Engineer: The site is largely an exposed stretch of beta strands, with small nonpolar side chains, a tyrosine and a few positive charges nearby. How does a binder grip such a surface and still satisfy its backbone hydrogen bonds? The target is an AltA1 domain containing protein from Pyrenophora.

Target sequence: MRFITLAALFGAAAMAQPAREDPTEKLFISNYAISTTPNAFPTMSFRISAKNATHLVCATGKYQYQDLMMNSFECPFPDGSSKYRFNVARSNTERSGYKFSLAHELAPGFGVSAINVTIPTVCAAARPGYVTCVQNGPYVGKMTTLG

Starting 65-residue minibinder: MDREIDIEVWDPGDGEAPPRTVRFTYPPPSPFDDEDEDDRIPRIMARTIREVLEEIRKEEEEEEQ

The two are predicted to dock like this:
Amino acid sequence: MRFITLAALFGAAAMAQPAREDPTEKLFISNYAISTTPNAFPTMSFRISAKNATHLVCATGKYQYQDLMMNSFECPFPDGSSKYRFNVARSNTERSGYKFSLAHELAPGFGVSAINVTIPTVCAAARPGYVTCVQNGPYVGKMTTLG
Amino acid sequence: MDREIDIEVWDPGDGEAPPRTVRFTYPPPSPFDDEDEDDRIPRIMARTIREVLEEIRKEEEEEEQ
């Protein structure tokens, strides 16, 4: 519950009707998990709640580690459309979770809102090659419009 | 016959805390259940993490009293 009052001041004539808007979008992430197994590729999943989403599922499916970082993933709405996407950051942190960037594609002409995310996790290992990390505690972030 | 698995649980953000080890016992797969072991073991591990976190939370509540 923090107010960020950043006013972008413009010439009065050009911006006679500007409403001051918070340029940020509050983001809640829940149910983050990543699992690695000896004979399968890592998988990562989580749910987001934000301006246009309530508990929306985001997931990678099973990808080889290097392909995971080379792909962009959608968080589709139930009707199959999508306004939210994420990309896994280039880091080898499967024992703590992967960093990722999340983007909200705004209406045409309004750009993209985005954030870089690191989720606090607790991890477990069993047998060689099995590592699972799950979210530990709530995550609240602020997505900002790119420029 | 039930199966046993040892699960080591840790917090990556707290490198000084030693891992906790939990022994988890679960029933053998049913002949009517074709769940892949690559799905079953991670699910058990996630459940174990949640149980450890709940245990820690209870310990913290007791200390506050």

Analyst: Every structure and binding effect here is computed, and none is measured. The binder's first strand pairs with the target's backbone at C123 and A125, while its helix lies across target residues including V122, Y130 and T132. Each round compares a substitution with the incumbent, the best design so far.

Engineer: I need a binder at least as good as the incumbent. Does E8->R, in the first strand, clear that bar?

Analyst: Yes, it is predicted to match it. Both residues form the same backbone hydrogen bond with target A125, which may explain why reversing the charge matters so little. A tie leaves the incumbent in place.

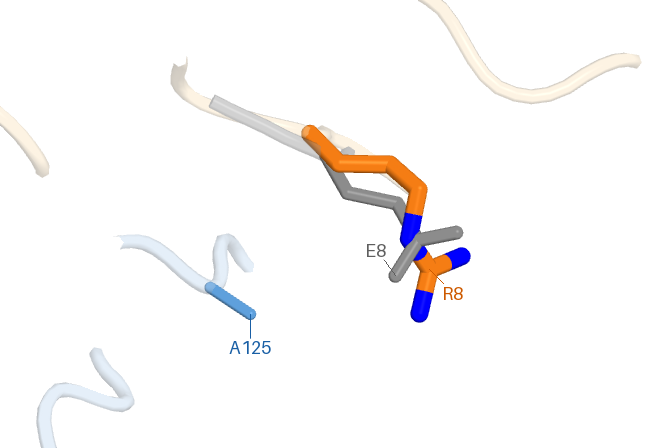
E8->R beside target A125, with the old side chain gray, the new one orange and the target's residues blue. Dashes in these pictures mark polar contacts in a single prediction; the text follows the consensus of the predictions, so the two can differ.

Engineer: Is P42->S, in the helix, better, worse or the same?

Analyst: About the same, by prediction. Proline rests against target S35 and Y130, whereas serine only grazes S35, T37 and T132. Binder D38 gains packing against Y130, perhaps compensating. Proline stays.

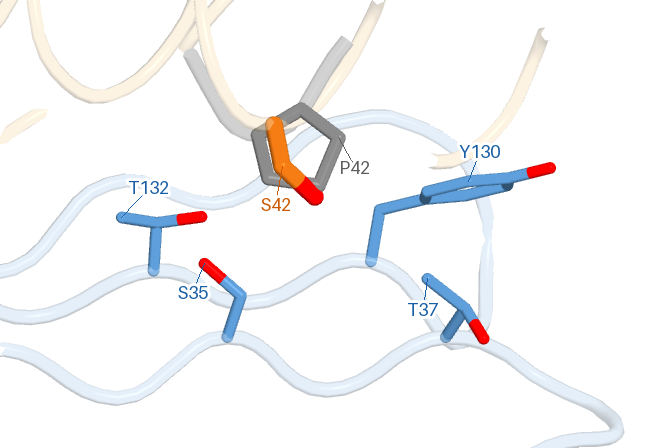
P42->S with target S35, T37, Y130 and T132.

Engineer: Does L53->I, farther along the helix, strengthen binding?

Analyst: Yes, predicted binding strengthens. Both side chains contact target V122 and N136, so the contacts don't explain the gain. Isoleucine branches closer to the backbone and may fit that surface better. This variant becomes the incumbent.

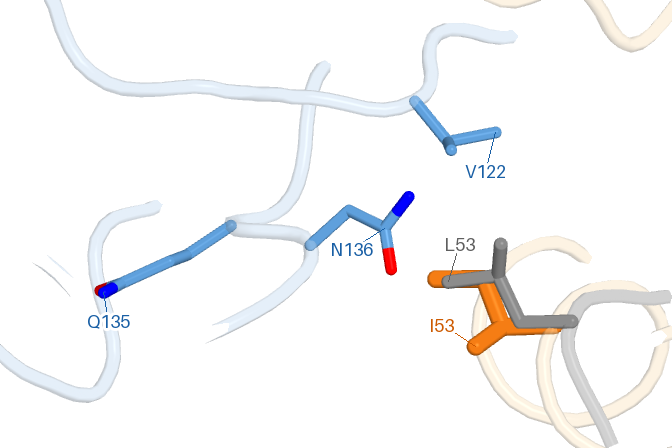
L53->I with target V122, Q135 and N136.

Engineer: I'm tempted to drop I41->T from the panel. Would I miss a better binder?

Analyst: No, drop it; predicted binding declines sharply. From the helix, isoleucine leans on target Y130, while the smaller, polar threonine makes no lasting contact. Binder P42 also loses Y130, and binder I5 and Y26 lose target R127. Nonpolar cover for that tyrosine seems to steady the surrounding region.

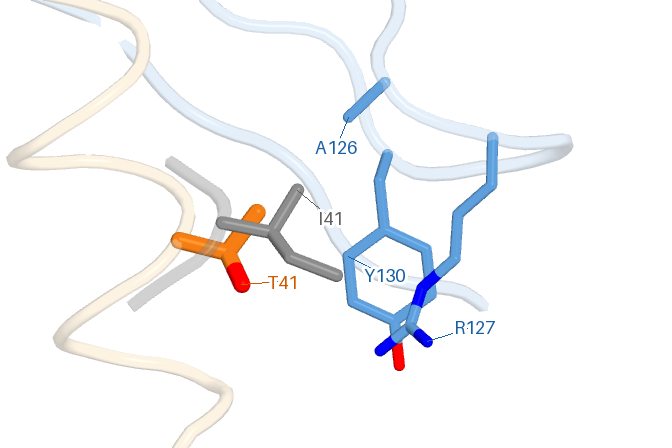
I41->T with target A126, R127 and Y130.

Engineer: Evaluate I5->V, in the first strand, against the incumbent.

Analyst: It probably underperforms. Isoleucine reaches target A126 and R127, but valine, one carbon smaller, keeps no stable contact. Reach appears to matter here as well as nonpolar character.

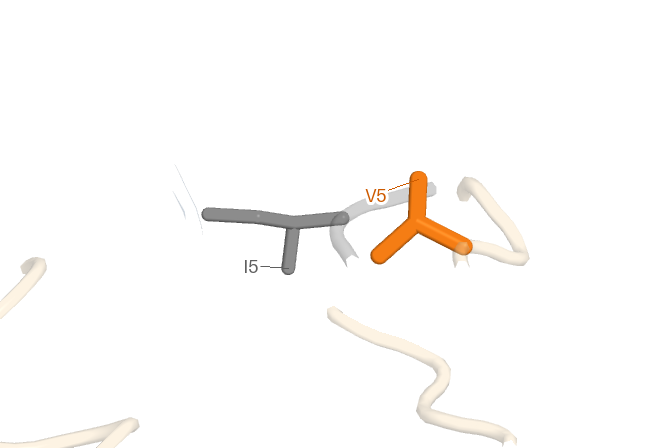
I5->V, with the old binder laid onto the new pose and no target residue close enough to draw.

Engineer: What verdict would you give I53->Y?

Analyst: Unfavourable; predicted binding goes down. Tyrosine keeps target V122 but loses N136, and binder I5, Y26 and E37 all lose their hold on target R127. The large ring may shift the binder, where a compact aliphatic side chain sits comfortably. I53 remains.

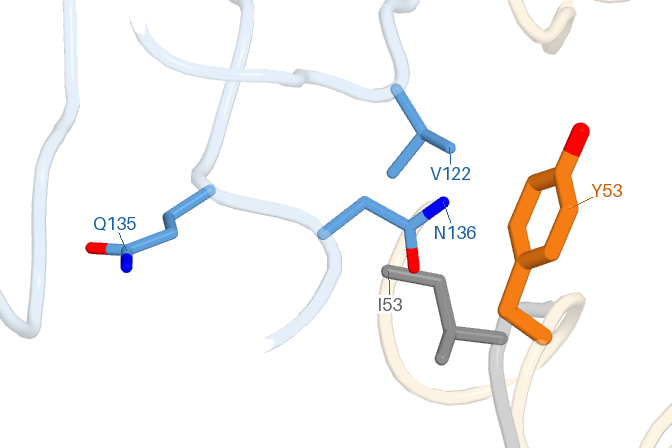
I53->Y with target V122, Q135 and N136.

Engineer: Does W10->D, in the first strand, at least equal the incumbent?

Analyst: No, it is predicted to fall far short. Tryptophan lies against target R95, C123, A124 and A125, hydrogen-bonds to the backbone of R95, and pairs its own backbone with C123. With aspartate, no reliable bound arrangement emerges. A small, charged group presumably cannot replace the ring's broad surface, even near an arginine.

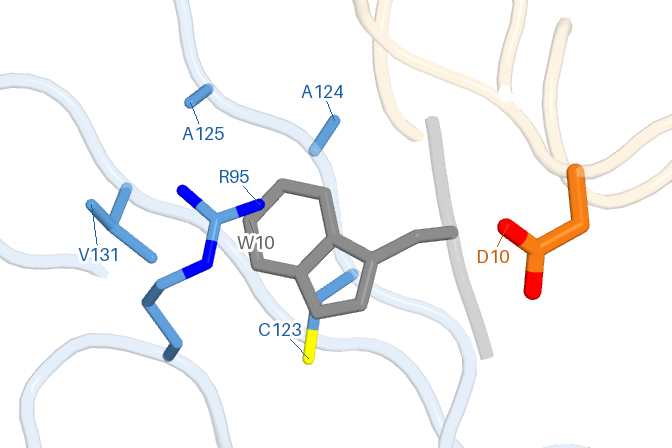
W10->D, laid onto the earlier design's pose, with target R95, C123, A124, A125 and V131.

Engineer: Is its neighbour V9->Y better, worse or the same?

Analyst: Much worse, as modelled. Valine only brushes target V122, C123 and A124. Tyrosine presses on V122, but the backbone hydrogen bonds from binder E8 to A125 and W10 to C123 both disappear. The extra bulk seems to pry the paired strands apart, and new contacts elsewhere don't make up for it.

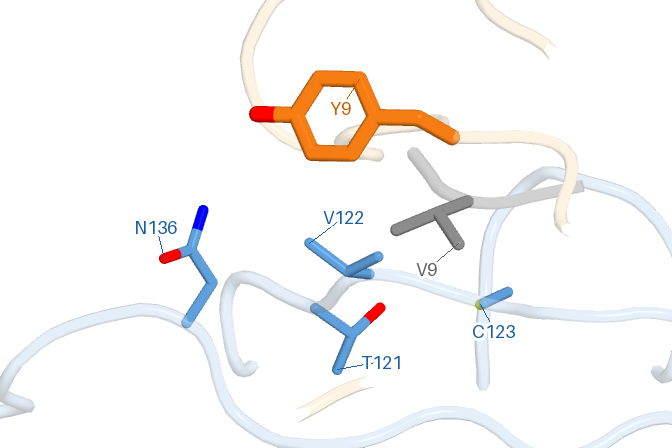
V9->Y, with the old binder laid onto the new pose, near target T121, V122, C123 and N136.

Engineer: Does M45->R, in the helix, strengthen binding?

Analyst: No, predicted binding gets far weaker. Methionine nestles among target A124, A125, A126, Y130, V131 and T132, whereas the arginine variant cannot be placed with confidence. Burying a charge on this largely nonpolar patch is probably too costly.

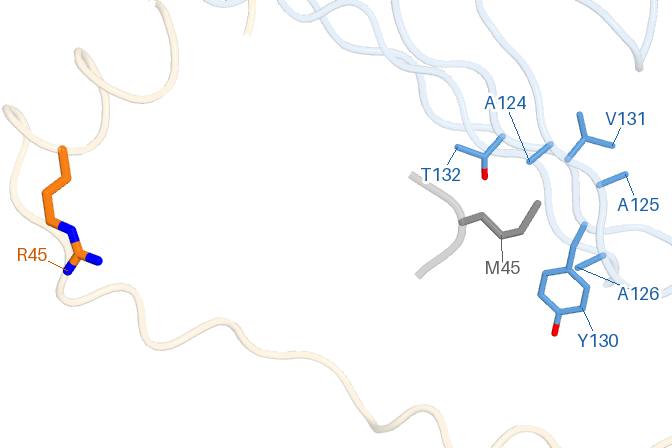
M45->R, laid onto the earlier design's pose, with target A124, A125, A126, Y130, V131 and T132.

Engineer: Would leaving out I49->V, a helical turn onward, mean missing a better binder?

Analyst: No, it is expected to bind much less well. Isoleucine spans target V122, C123, A124, T132 and V134; valine loses C123 and T132, likely leaving a gap. Binder I5 and E37 also lose target R127, and binder R3 comes close to that like charge.

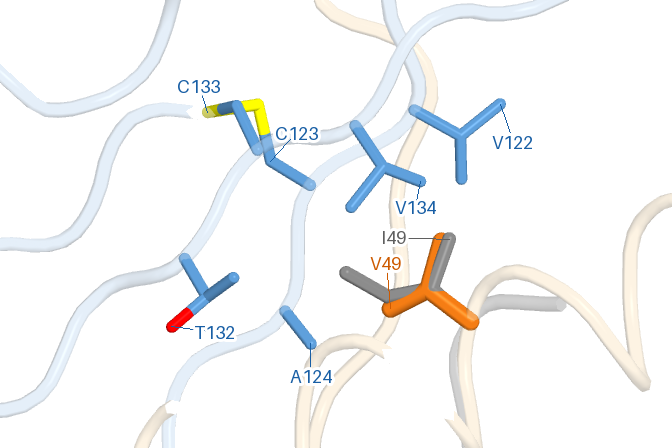
I49->V with target V122, C123, A124, T132, C133 and V134.

Engineer: How does D38->Y, early in the helix, compare with the incumbent?

Analyst: It probably underperforms by a wide margin. Aspartate touches target T37 and hydrogen-bonds to Y130. Tyrosine contacts T37, P38 and Y130 but gives up that bond, while binder I5 loses target R127 and R3 approaches it. Extra packing seems a poor trade for a well-placed acid.

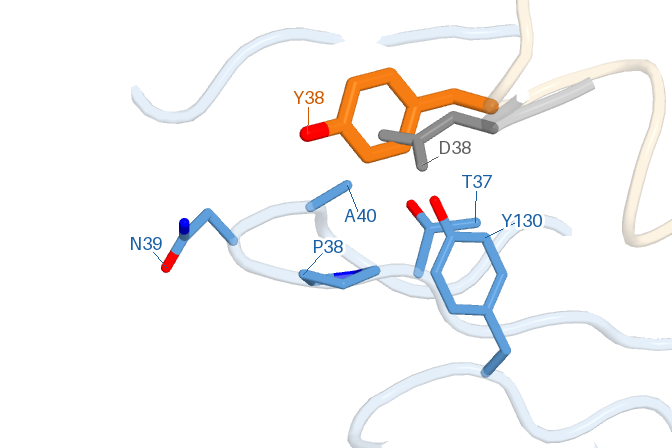
D38->Y with target T37, P38, N39, A40 and Y130.

Engineer: What is your verdict on W10->Y?

Analyst: Favourable; predicted binding goes up. Tyrosine preserves the hydrogen bonds to the target backbone at R95 and C123, and still lies against R95, C123 and A124, losing only A125. Those contacts don't account for the gain, though the smaller ring may settle more easily. The incumbent now carries Y10 and I53.

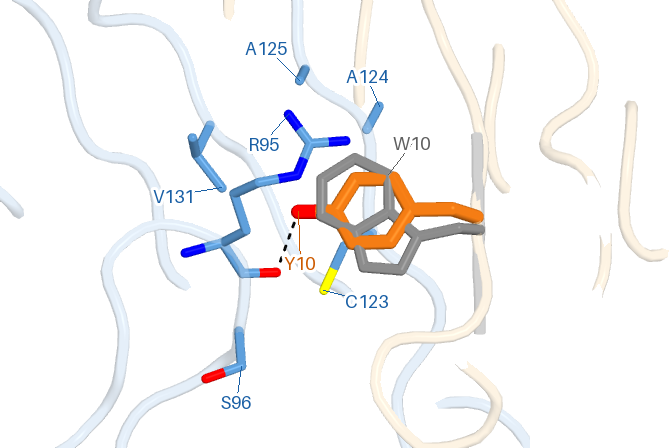
W10->Y with target R95, S96, C123, A124, A125 and V131.

Engineer: On this new background, does I49->V hold level with the incumbent?

Analyst: No, it is predicted to fall short. Valine again keeps target V122, A124 and V134 while losing C123 and T132. The drop is less severe and no other contacts change, but both rounds suggest that isoleucine's extra carbon fills useful space.

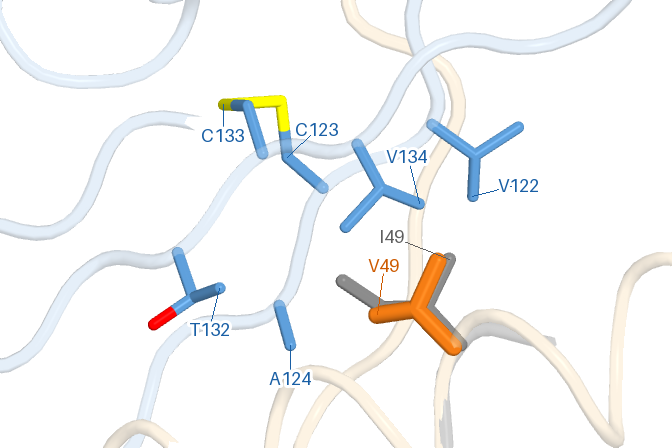
I49->V in the Y10 design, with target V122, C123, A124, T132, C133 and V134.

Engineer: Is M45->Q better, worse or the same?

Analyst: Worse, by prediction. Glutamine retains much of methionine's packing and hydrogen-bonds to target T132 and the backbone of A126. However, it loses V131, and binder Y10 loses target A124. The new bonds probably don't repay stripping water from a polar group. As with arginine, the patch seems to prefer a nonpolar partner.

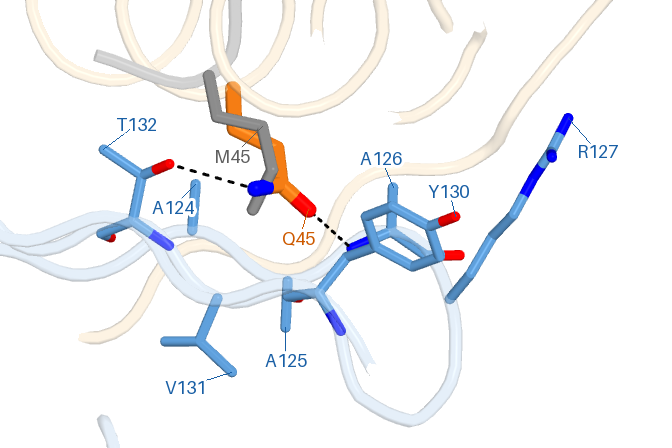
M45->Q with target A124, A125, A126, R127, Y130, V131 and T132.

Engineer: Does I7->L, in the first strand, strengthen binding?

Analyst: No, modelled binding gets weaker. Isoleucine merely skims target A124, A125 and A126. Leucine sits more firmly on A124, but binder I5 loses A126 and R127, and E37 loses its salt bridge to R127. Isoleucine generally suits strands better and may keep this one aligned.

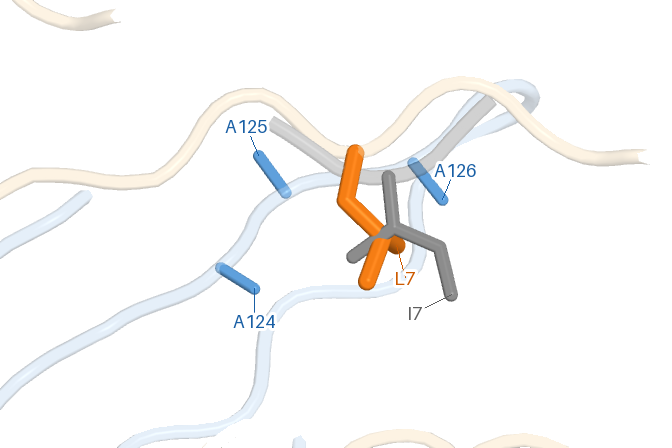
I7->L with target A124, A125 and A126.

Engineer: If I drop D39->E, in the helix, do I miss a better binder?

Analyst: No, it is expected to bind about the same. Aspartate forms a salt bridge with target K62, while the longer glutamate finds no regular partner. Binder I5 and E37 lose target R127 too, so none of these contacts looks essential alone. D39 stays.

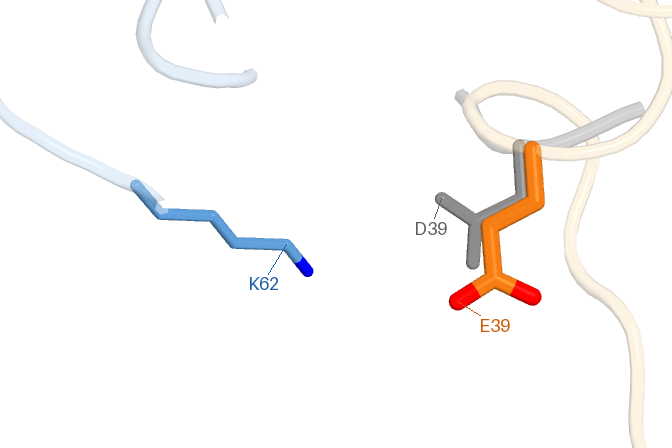
D39->E with target K62.

Engineer: Evaluate P42->S now that Y10 and I53 are present.

Analyst: It probably matches the incumbent. Proline's packing against target S35, T37 and Y130 gives way to light contact with S35, T37 and T132. Binder D38 gains a hydrogen bond to target N39, while E37 loses its salt bridge. Serine again seems tolerated, but the incumbent stands.

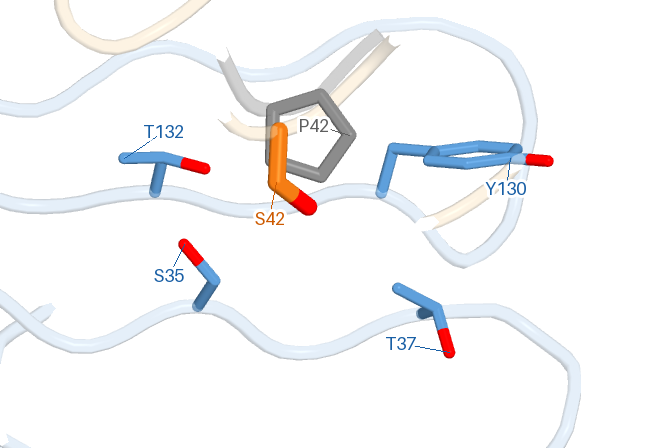
P42->S in the Y10 and I53 design, with target S35, T37, Y130 and T132.

Engineer: What verdict does P12->A get, in the loop after the first strand?

Analyst: Unfavourable; computed binding goes down. Proline sits against target S96 and C123. Alanine instead contacts T121 and forms a backbone hydrogen bond with it. That apparently doesn't replace the ring's packing or the stiffness it gives the loop.

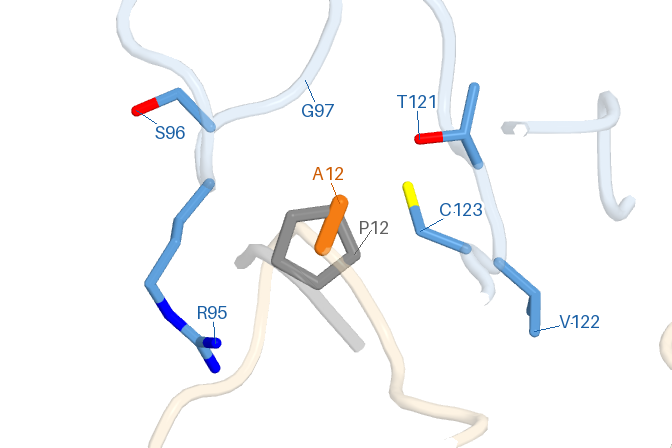
P12->A with target R95, S96, G97, T121, V122 and C123.

Engineer: Is D11->T, in the same loop, at least as good as the incumbent?

Analyst: No, it is predicted to fall far short. Aspartate hardly meets target T121, and threonine only brushes T121 and V122. Binder I5 and E37 lose target R127, but that also happens with D39->E at no clear cost, so the contacts leave the drop unexplained. Aspartate may help shape the loop.

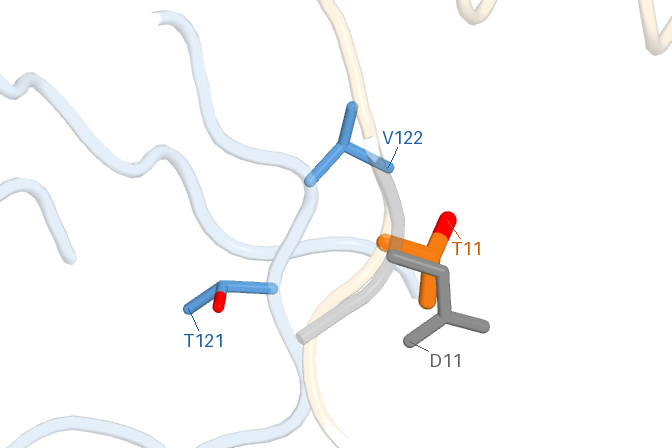
D11->T with target T121 and V122.

Engineer: Which design comes out best, and what does this target want?

Analyst: The design carrying L53->I and W10->Y is predicted to bind better than the start, and its interface is modelled with confidence.

Final sequence: MDREIDIEVYDPGDGEAPPRTVRFTYPPPSPFDDEDEDDRIPRIMARTIREVIEEIRKEEEEEEQ

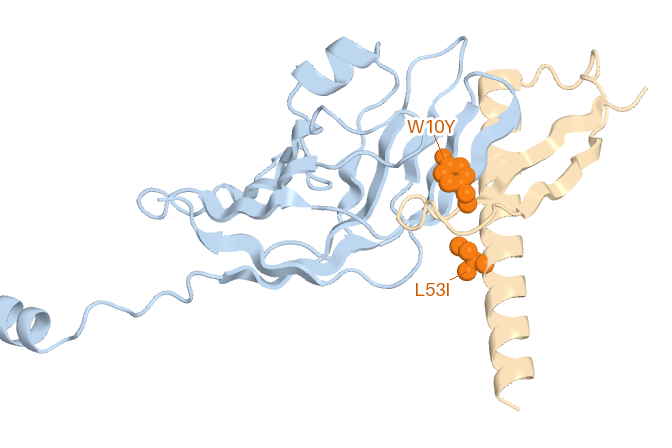
The whole final complex, with the target pale blue, the binder pale orange and the side chains that differ from the start as orange spheres.

Analyst: The predictions favor a strand paired through binder positions 8 and 10 with target A125 and C123. Position 10 wants an aromatic ring, preferably tyrosine, with compact valine at 9, isoleucine at 5 and 7, and D11 and P12 in the following loop.

Along the helix they favor nonpolar side chains of the right size: I41 on target Y130, M45 between A124 and T132, I49 reaching C123 and T132, and I53 against V122 and N136. Binder D38 supplies a hydrogen bond to Y130. Positions 8, 39 and 42 tolerate the substitutions tried.

They argue against polar or charged replacements at 41 and 45, aspartate at 10, shorter side chains at 5 and 49, and tyrosine at 9, 38 or 53.